# Substitutions in a nanobody against a TnsA domain protein

The target is a TnsA endonuclease N-terminal domain-containing protein from Eubacteriales.

Target sequence: MEKANLKAREYRFFSQKNQKMICLHSEQALAYARYLEDRLWVAAYEACVPLELTDQIDPWGIRPLYFKTAWVSDFHLVYTDGKQAVRELVRLEDLKKQAIIERLELSRRYWMGVAFSHPVEWKVEVVDYKKSL

Starting nanobody, numbered sequentially along the chain: EVQLQASGGGLVQPGGSLRLSCAASGITSSIVGMSWYRQAPGKQREVVATIWINGDTYYQDSVEGRFTISRDMAKNTVYLQMNSLKPEDTAVYFCNALDFSRGAHEYWGQGTQVTVSS

Folding the sequences together gives this model.
């Protein structure tokens, strides 16, 4: 989960599942997208998904500035049976950082509570900075 | 704006066939799949079949082997061929498009009635 206007290196490739060029902003995101392309039951996905925060999200335990920040989730995907999931990528070294824990909790509250009319499976994916998935 | 126009419903005897059509306009590159749903009286709306943008298909168990979803890319039209119809297939059928821009957003067509009765 990243800031929406983060200036970062761009990686582009043609997605067979989405039938279009997609743009990714880290090696970890590129590796995860390639992993998704190989999953038989993943039908389609979007990367860098903008969050539309509202006052209805419970702010407890999350720093107030985060509700005034434009965020993107890493991946939103749909399975071949139509069920949906969100995946937030995090490096192993970042798991203990309070700022990252609060970003992940904001994402979880958004996707589970206020953003959808139906359930979305939300999970964190721990990715190795130096390893292709 | 994505707009969906469903047609092809009607009254048919058990064992008969119908072909539903869903003409789409305003399609964008963020549309990743189109589906048929149905809703019988007193029941929840349920997915019947889906065609994904890469060509993969999905069917509900109760219709697999009897129903076929297909598309005409040039006409932006999705079809549901319904064969060997049964009274339990009686429902209002809805066309749906899934837009993966800015999370997930669904577009719905008007329902078309399918009635299977002797």
């Amino acid at each position: 989960m990243e800031k929406a206007n983060l200036k970062a290196r761009e990686y582009r490739f043609f997605s067979q599942k989405n039938q279009k060029m997609i743009c990714l902003h880290s090696e970890q995101a590129l590796a995860y997208a390639r992993y998704l392309e190989d999953r038989l039951w993943v039908a389609a996905y979007e990367a860098c998904v903008p969050l539309e925060l509202t006052d209805q999200i419970d702010p407890w335990g999350i720093r107030p500035l985060y509700f005034k920040t434009a965020w993107v989730s890493d991946f939103h995907l749909v399975y071949t049976d139509g069920k949906q999931a969100v995946r937030e990528l995090v490096r192993l070294e970042d798991l203990k950082k309070q700022a990252i824990i609060e970003r992940l909790e904001l994402s979880r509250r958004y996707w589970m509570g206020v953003a959808f009319s139906h359930p979305v499976e939300w999970k964190v994916e721990v990715v190795d900075y130096k390893k292709s998935l | 704006e994505v707009q969906l126009q469903a047609s092809g419903g009607g009254l048919v005897q058990p064992g008969g066939s119908l072909r539903l059509s869903c003409a789409a306009s305003g399609i964008t590159s963020s549309i990743v799949g189109m589906s048929w749903y149905r809703q019988a009286p007193g029941k929840q709306r349920e997915v019947v079949a889906t065609i994904w943008i890469n060509g993969d298909t999905y069917y509900q168990d109760s219709v697999e082997g009897r129903f076929t979803i297909s598309r005409d890319m040039a006409k932006n039209t999705v079809y549901l061929q319904m064969n060997s119809l049964k009274p339990e297939d009686t429902a209002v059928y809805f066309c749906n498009a899934l837009d993966f821009s800015r999370g997930a957003h669904e577009y719905w067509g008007q329902g078309t009635q399918v009635t299977v009765s002797s």

All structures and binding effects here come from computation, not measurement.

## 1. S30Q, I53T

In the starting template, CDR1 residue S30 has no stable target contact, while I53 in CDR2 rests against target N18 and Q19. Swapping in S30Q and I53T is predicted to give a much weaker binder. The mutant cannot be placed reliably on the target. The smaller, more polar threonine may give up useful packing, but the two substitutions are not separated. Neither is kept.

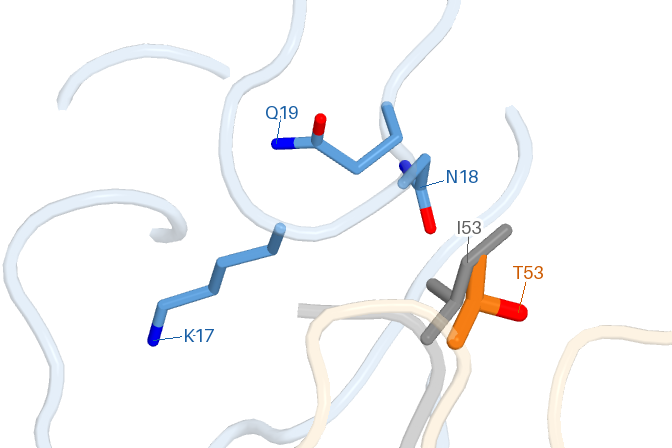
I53T near target K17, N18 and Q19, with the old side chain gray, the new one orange and target residues blue. Here and below, any dashes link polar atoms that lie close in one sampled model; the text goes by what most predictions agree on, which may be fewer bonds.

## 2. S29Q, S30A, L98I

Binder S29 grazes target K20, S30 has no steady partner, and L98 in CDR3 lies against target V78. Together, S29Q, S30A and L98I are a setback for predicted binding. No dependable complex emerges. Isoleucine branches closer to the backbone and may fit V78 less well, although the CDR1 changes could also be responsible. The template stays.

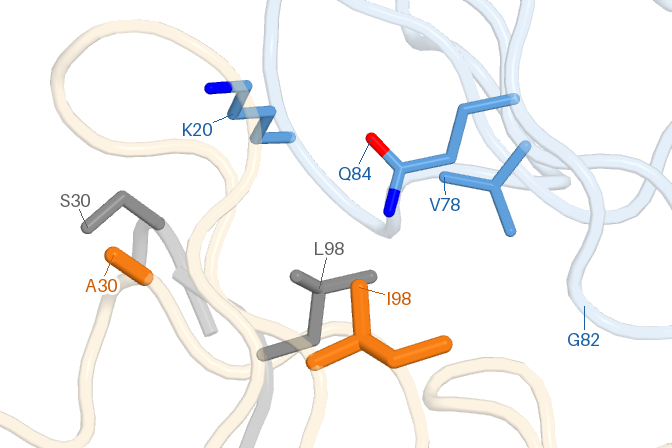
L98I and S30A with target K20, V78, G82 and Q84.

## 3. S30D

Binder S30, which makes no lasting contact, now changes alone. For S30D, the computed binding verdict is favorable. The aspartate forms a salt bridge with target K20, so the gain probably comes from giving an unused position a charge that complements the nearby lysine. This mutant becomes the template.

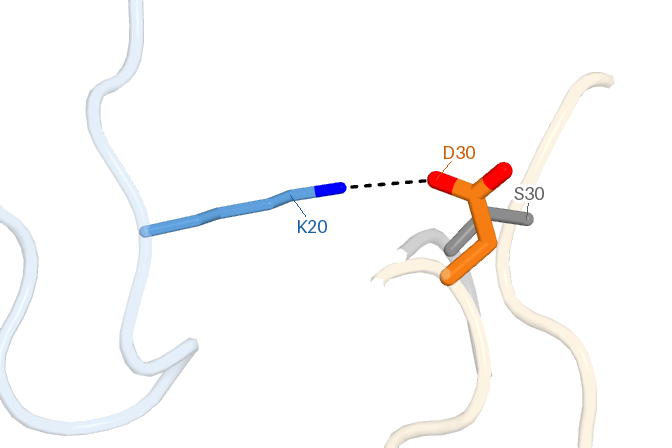
S30D beside target K20.

## 4. F100H, S101R, R102G

In CDR3, F100 sits against target Y45, H76, L77, V78 and Q84. Binder S101 brushes target E46, while R102 makes a backbone hydrogen bond to E46 and a salt bridge to target E52. The combination of F100H, S101R and R102G is expected to improve binding.

H100 contacts target Y45, E46 and H76 and hydrogen-bonds to H76, while R101 only skims E46. G102 loses the salt bridge but keeps the backbone bond, and binder G103 adds its own backbone bond to E46. Histidine may suit this partly polar patch, and glycine may let the loop settle against it. All three substitutions carry forward.

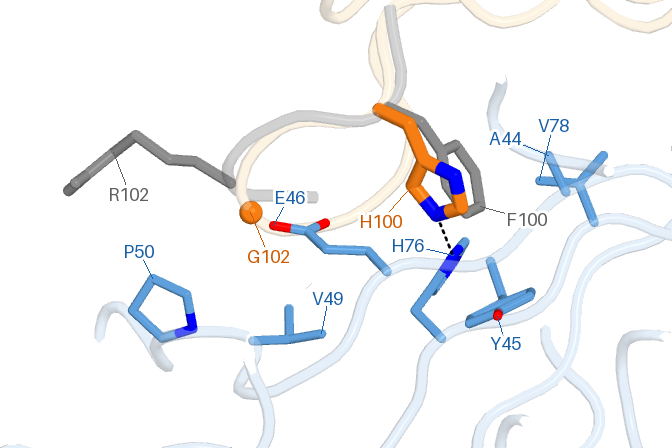
F100H and R102G among target A44, Y45, E46, V49, P50, H76 and V78.

## 5. W52F, R101S, E106Q

Binder W52 covers target A43, V78, T80 and G82 and hydrogen-bonds to the T80 backbone. R101 lightly touches target E46, and binder E106 both contacts and hydrogen-bonds to target H118. With W52F, R101S and E106Q, the modelled interaction is greatly weakened, and the binding orientation is uncertain. Phenylalanine lacks both the breadth and the NH donor of tryptophan, a plausible cost, though the other changes may contribute. The template is unchanged.

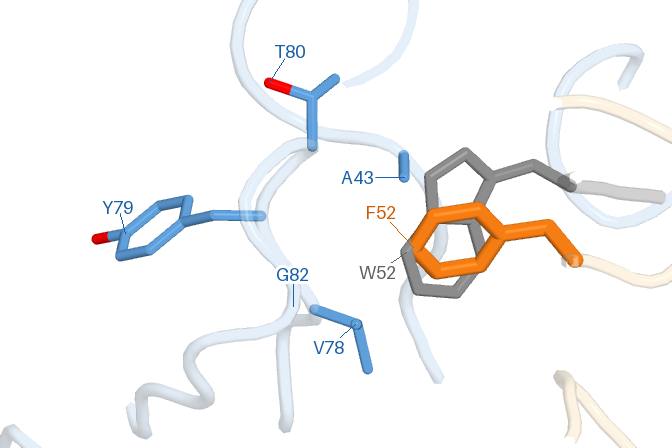
W52F with target A43, V78, Y79, T80 and G82.

## 6. L98R, G103S

Binder L98 touches target V78, and the G103 backbone bonds to target E46. Swapping in L98R and G103S is predicted to leave a far weaker binder, with no reliable placement. Arginine may be a poor neighbor for the nonpolar valine, or serine may disturb a loop shape that needs glycine. Both are dropped.

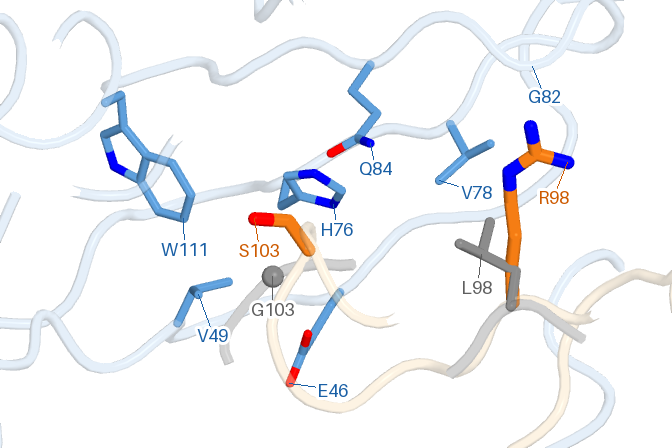
G103S and L98R with target E46, V49, H76, V78, G82, Q84 and W111.

## 7. H100N

The template's H100 lies against target Y45, E46 and H76, with a hydrogen bond to H76. Introduced alone, H100N is a predicted setback for binding. Asparagine trades those contacts for a hydrogen bond to the Y45 backbone, which suggests that a small polar group cannot replace the packing of the ring. Histidine stays.

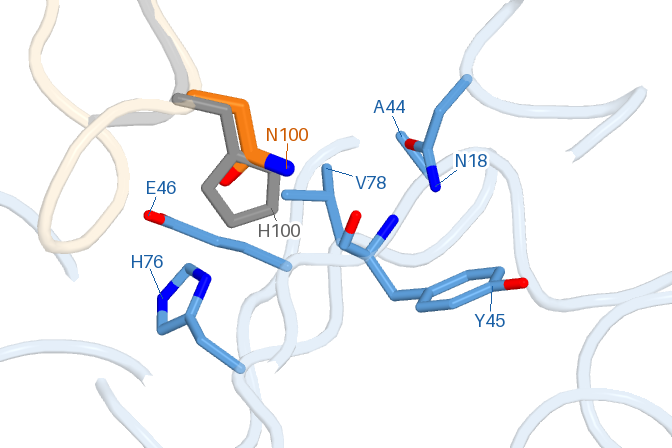
H100N among target N18, A44, Y45, E46, H76 and V78.

## 8. A104L

A104 in CDR3 touches target Q84. The computed verdict on A104L is favorable. Leucine keeps Q84 and also reaches target V78, although binder L98 loses its contact with that valine. The longer nonpolar side chain probably covers this stretch of strand more fully. A104L joins the template.

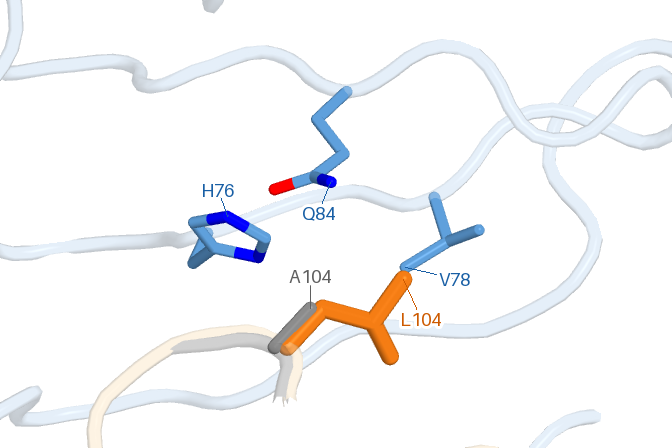
A104L beside target H76, V78 and Q84.

## 9. S29T, D99L

Binder S29 makes only glancing contact with target K20, and D99 in CDR3 has no regular partner on the target. S29T with D99L is expected to improve binding.

Neither new residue holds a target contact. Elsewhere, binder H100 gains hydrogen bonds to target N18 and E46 while leaving Y45, and L98 returns to target V78. Binder V32 loses target A44, and W52 loses target G82. The benefit therefore looks indirect, perhaps through a shift in CDR3, and cannot be assigned to either substitution. Both enter the template.

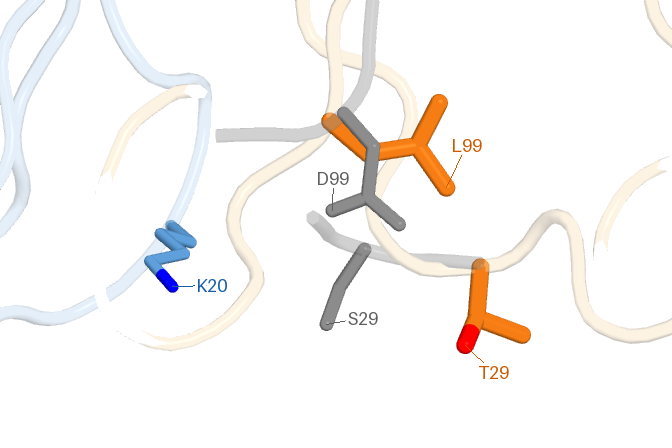
S29T and D99L with target K20.

## 10. N54D, H100R

N54 in CDR2 leans on target K17, while H100 hydrogen-bonds to target N18 and E46 and rests against E46. In the mutant carrying N54D and H100R, the predicted interaction is weakened.

D54 touches target Q19 instead of K17, and binder W52 regains target G82. R100 contacts target N18, K20 and E46 and bonds to N18 and the Y45 backbone. However, it loses the E46 hydrogen bond and brings a positive charge close to K20, which may outweigh the added contacts. The share due to N54D is unknown, and neither change is kept.

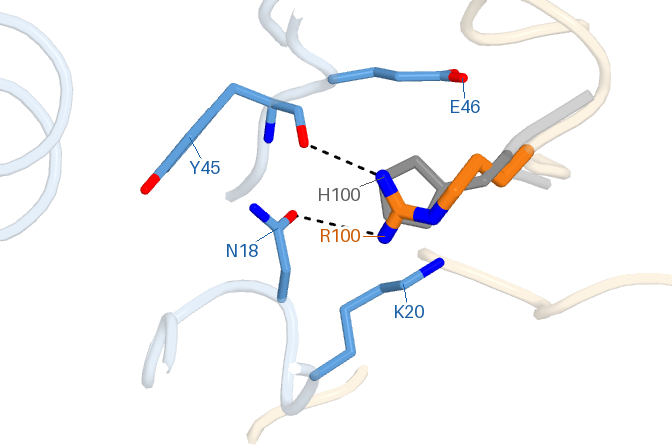
H100R among target N18, K20, Y45 and E46.

## 11. H100K

Binder H100, bonded to target N18 and E46, is the only residue replaced. Swapping in H100K is predicted to make a much weaker binder. Lysine keeps the N18 bond, adds one to the target Y45 backbone and still touches E46, while binder W52 regains target G82. Despite its opposite charge, lysine forms no salt bridge or hydrogen bond with E46. A flexible chain may be unable to present polar groups as histidine does, though the contacts hardly explain so large a loss. The template stays.

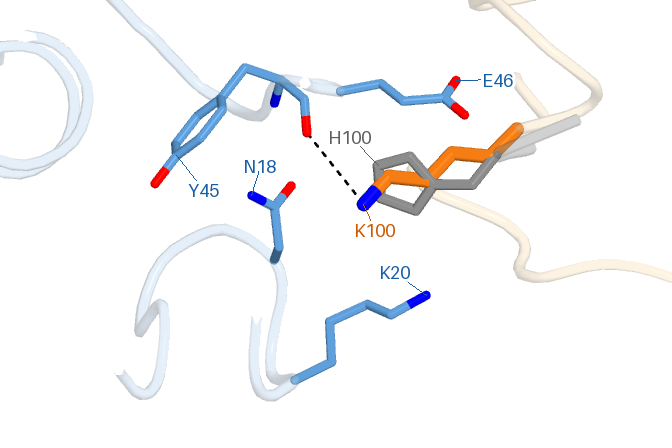
H100K among target N18, K20, Y45 and E46.

## 12. W52E, I53N, Y58R

In CDR2, W52 covers target A43, V78 and T80 and bonds to the T80 backbone. I53 meets target N18 and Q19, and Y58 lies over target T80 and D81. Together, W52E, I53N and Y58R are a severe setback for computed binding, and the complex is too uncertain to assign contacts. Replacing aromatic and aliphatic surfaces with charged or polar ones probably removes much of this loop's packing. The mutant is discarded.

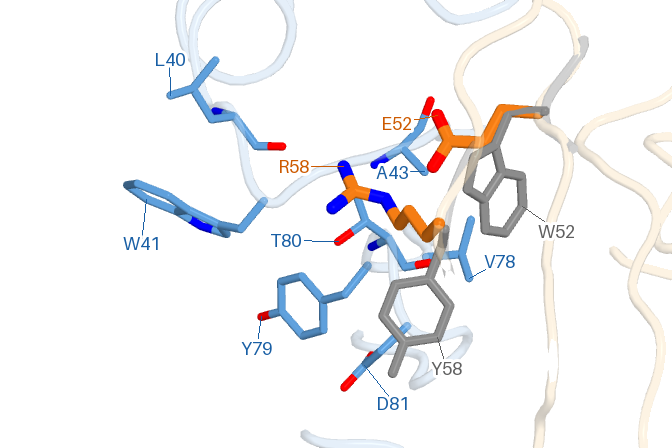
Y58R and W52E, laid onto the template's pose, with target L40, W41, A43, V78, Y79, T80 and D81.

## 13. Y58E, G102V

Binder Y58 rests on target T80 and D81, and G102 just reaches target E46, V49 and P50. For Y58E with G102V, the predicted verdict is strongly unfavorable. No trustworthy binding geometry results. Glutamate removes the ring and could repel D81, while valine could restrict the CDR3 backbone. Either might explain the loss, and the template is retained.

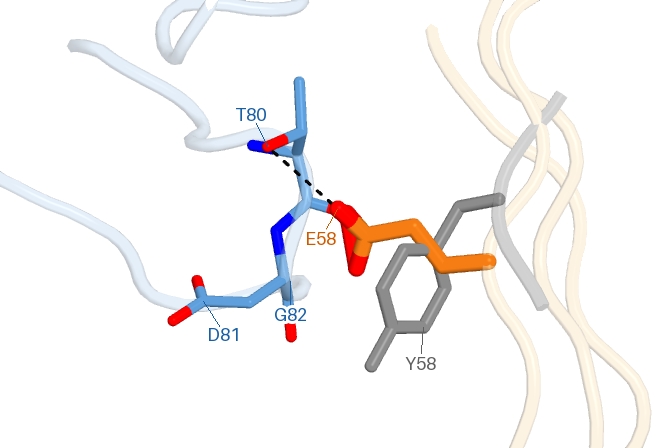
Y58E beside target T80, D81 and G82.

## 14. T28I, L104I

T28 in CDR1 has no persistent contact. In the current template, L104 lies along target H76, L77 and V78, with a backbone hydrogen bond to H76. T28I with L104I is expected to leave binding about as it is.

I28 remains unengaged. I104 keeps the leucine's contacts and adds target Y45, but binder L98 loses target V78 and H100 loses its bond to target N18. These gains and losses may roughly cancel. The template keeps T28 and L104.

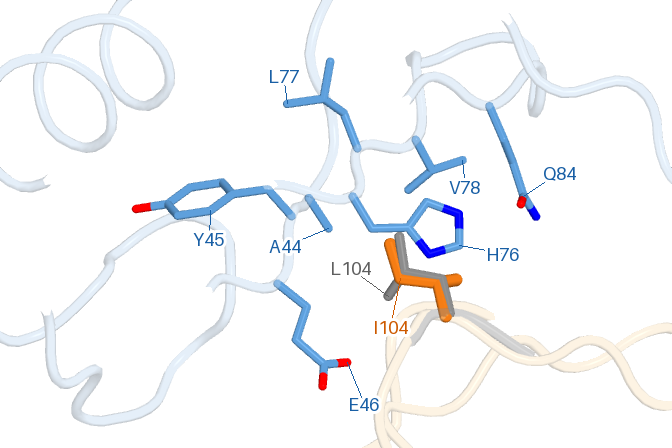
L104I among target A44, Y45, E46, H76, L77, V78 and Q84.

## 15. H100F, R101S, L104V

Binder H100 bonds to target N18 and E46, R101 grazes E46, and L104 spans target H76 to V78. With H100F, R101S and L104V, the modelled interaction is sharply weakened.

F100 contacts target A44, Y45 and E46 without hydrogen bonds, and S101 still only brushes E46. V104 touches target H76 and Q84 but loses L77, V78 and the backbone bond to H76. In CDR2, I53 releases target Q19, and Y58 releases target T80 and D81. Weaker anchoring of CDR3 may shift the whole nanobody. None of these substitutions is kept.

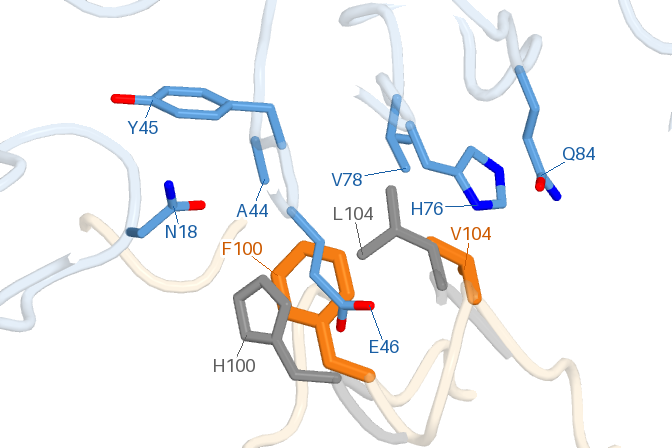
H100F and L104V with target N18, A44, Y45, E46, H76, V78 and Q84.

## 16. G103R

Binder G103 hydrogen-bonds through its backbone to target E46. Swapping in G103R is predicted to leave a far weaker binder, whose position on the target is unresolved. This single change suggests that the loop needs the small size or backbone freedom of glycine here, which also fits the loss in the mutant containing G103S. Glycine stays.

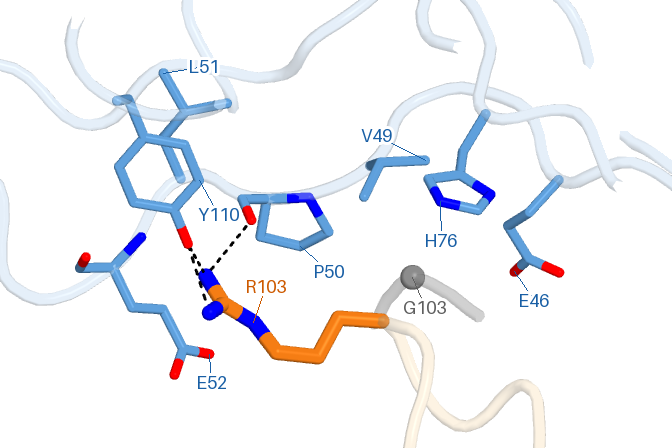
G103R with target E46, V49, P50, L51, E52, H76 and Y110.

## The resulting design and what the target favors

The best design is mutant 9, which carries S29T, S30D, D99L, F100H, S101R, R102G and A104L. It is predicted to bind far better than the starting nanobody, and its interface is modelled with confidence.

Final sequence: EVQLQASGGGLVQPGGSLRLSCAASGITTDIVGMSWYRQAPGKQREVVATIWINGDTYYQDSVEGRFTISRDMAKNTVYLQMNSLKPEDTAVYFCNALLHRGGLHEYWGQGTQVTVSS

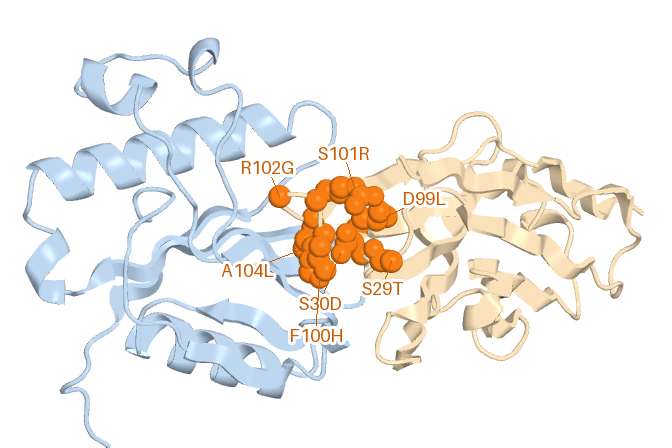
The whole final complex, with the target pale blue, the binder pale orange and side chains that differ from the start as orange spheres.

In CDR2, the predictions favor keeping the original packing residues: W52 over target A43, V78 and T80, I53 against target N18 and Q19, and Y58 over target T80 and D81. Every mutant that alters these fares much worse, although none is changed alone. In CDR1, they favor an acidic side chain at position 30, within reach of target K20.

In CDR3, they favor histidine at 100, whose compact ring can both pack and hydrogen-bond at target N18 and E46, and glycine at 103, whose backbone bonds to E46. The target strand from H76 to V78 suits leucine at binder position 104, with isoleucine apparently tolerated, and binder L98 adds nonpolar contact with V78. Binder T29, L99, R101 and G102 arrive in favorable combinations, so their individual worth is unknown.

The predictions argue against asparagine or long basic side chains at binder position 100, bulk at 103, a small side chain at 104, and charged replacements for the CDR2 aromatics. An extra hydrogen bond is not enough in itself: each mutant that gains one to the target Y45 backbone also gives up some of histidine's contacts and is predicted to bind less well.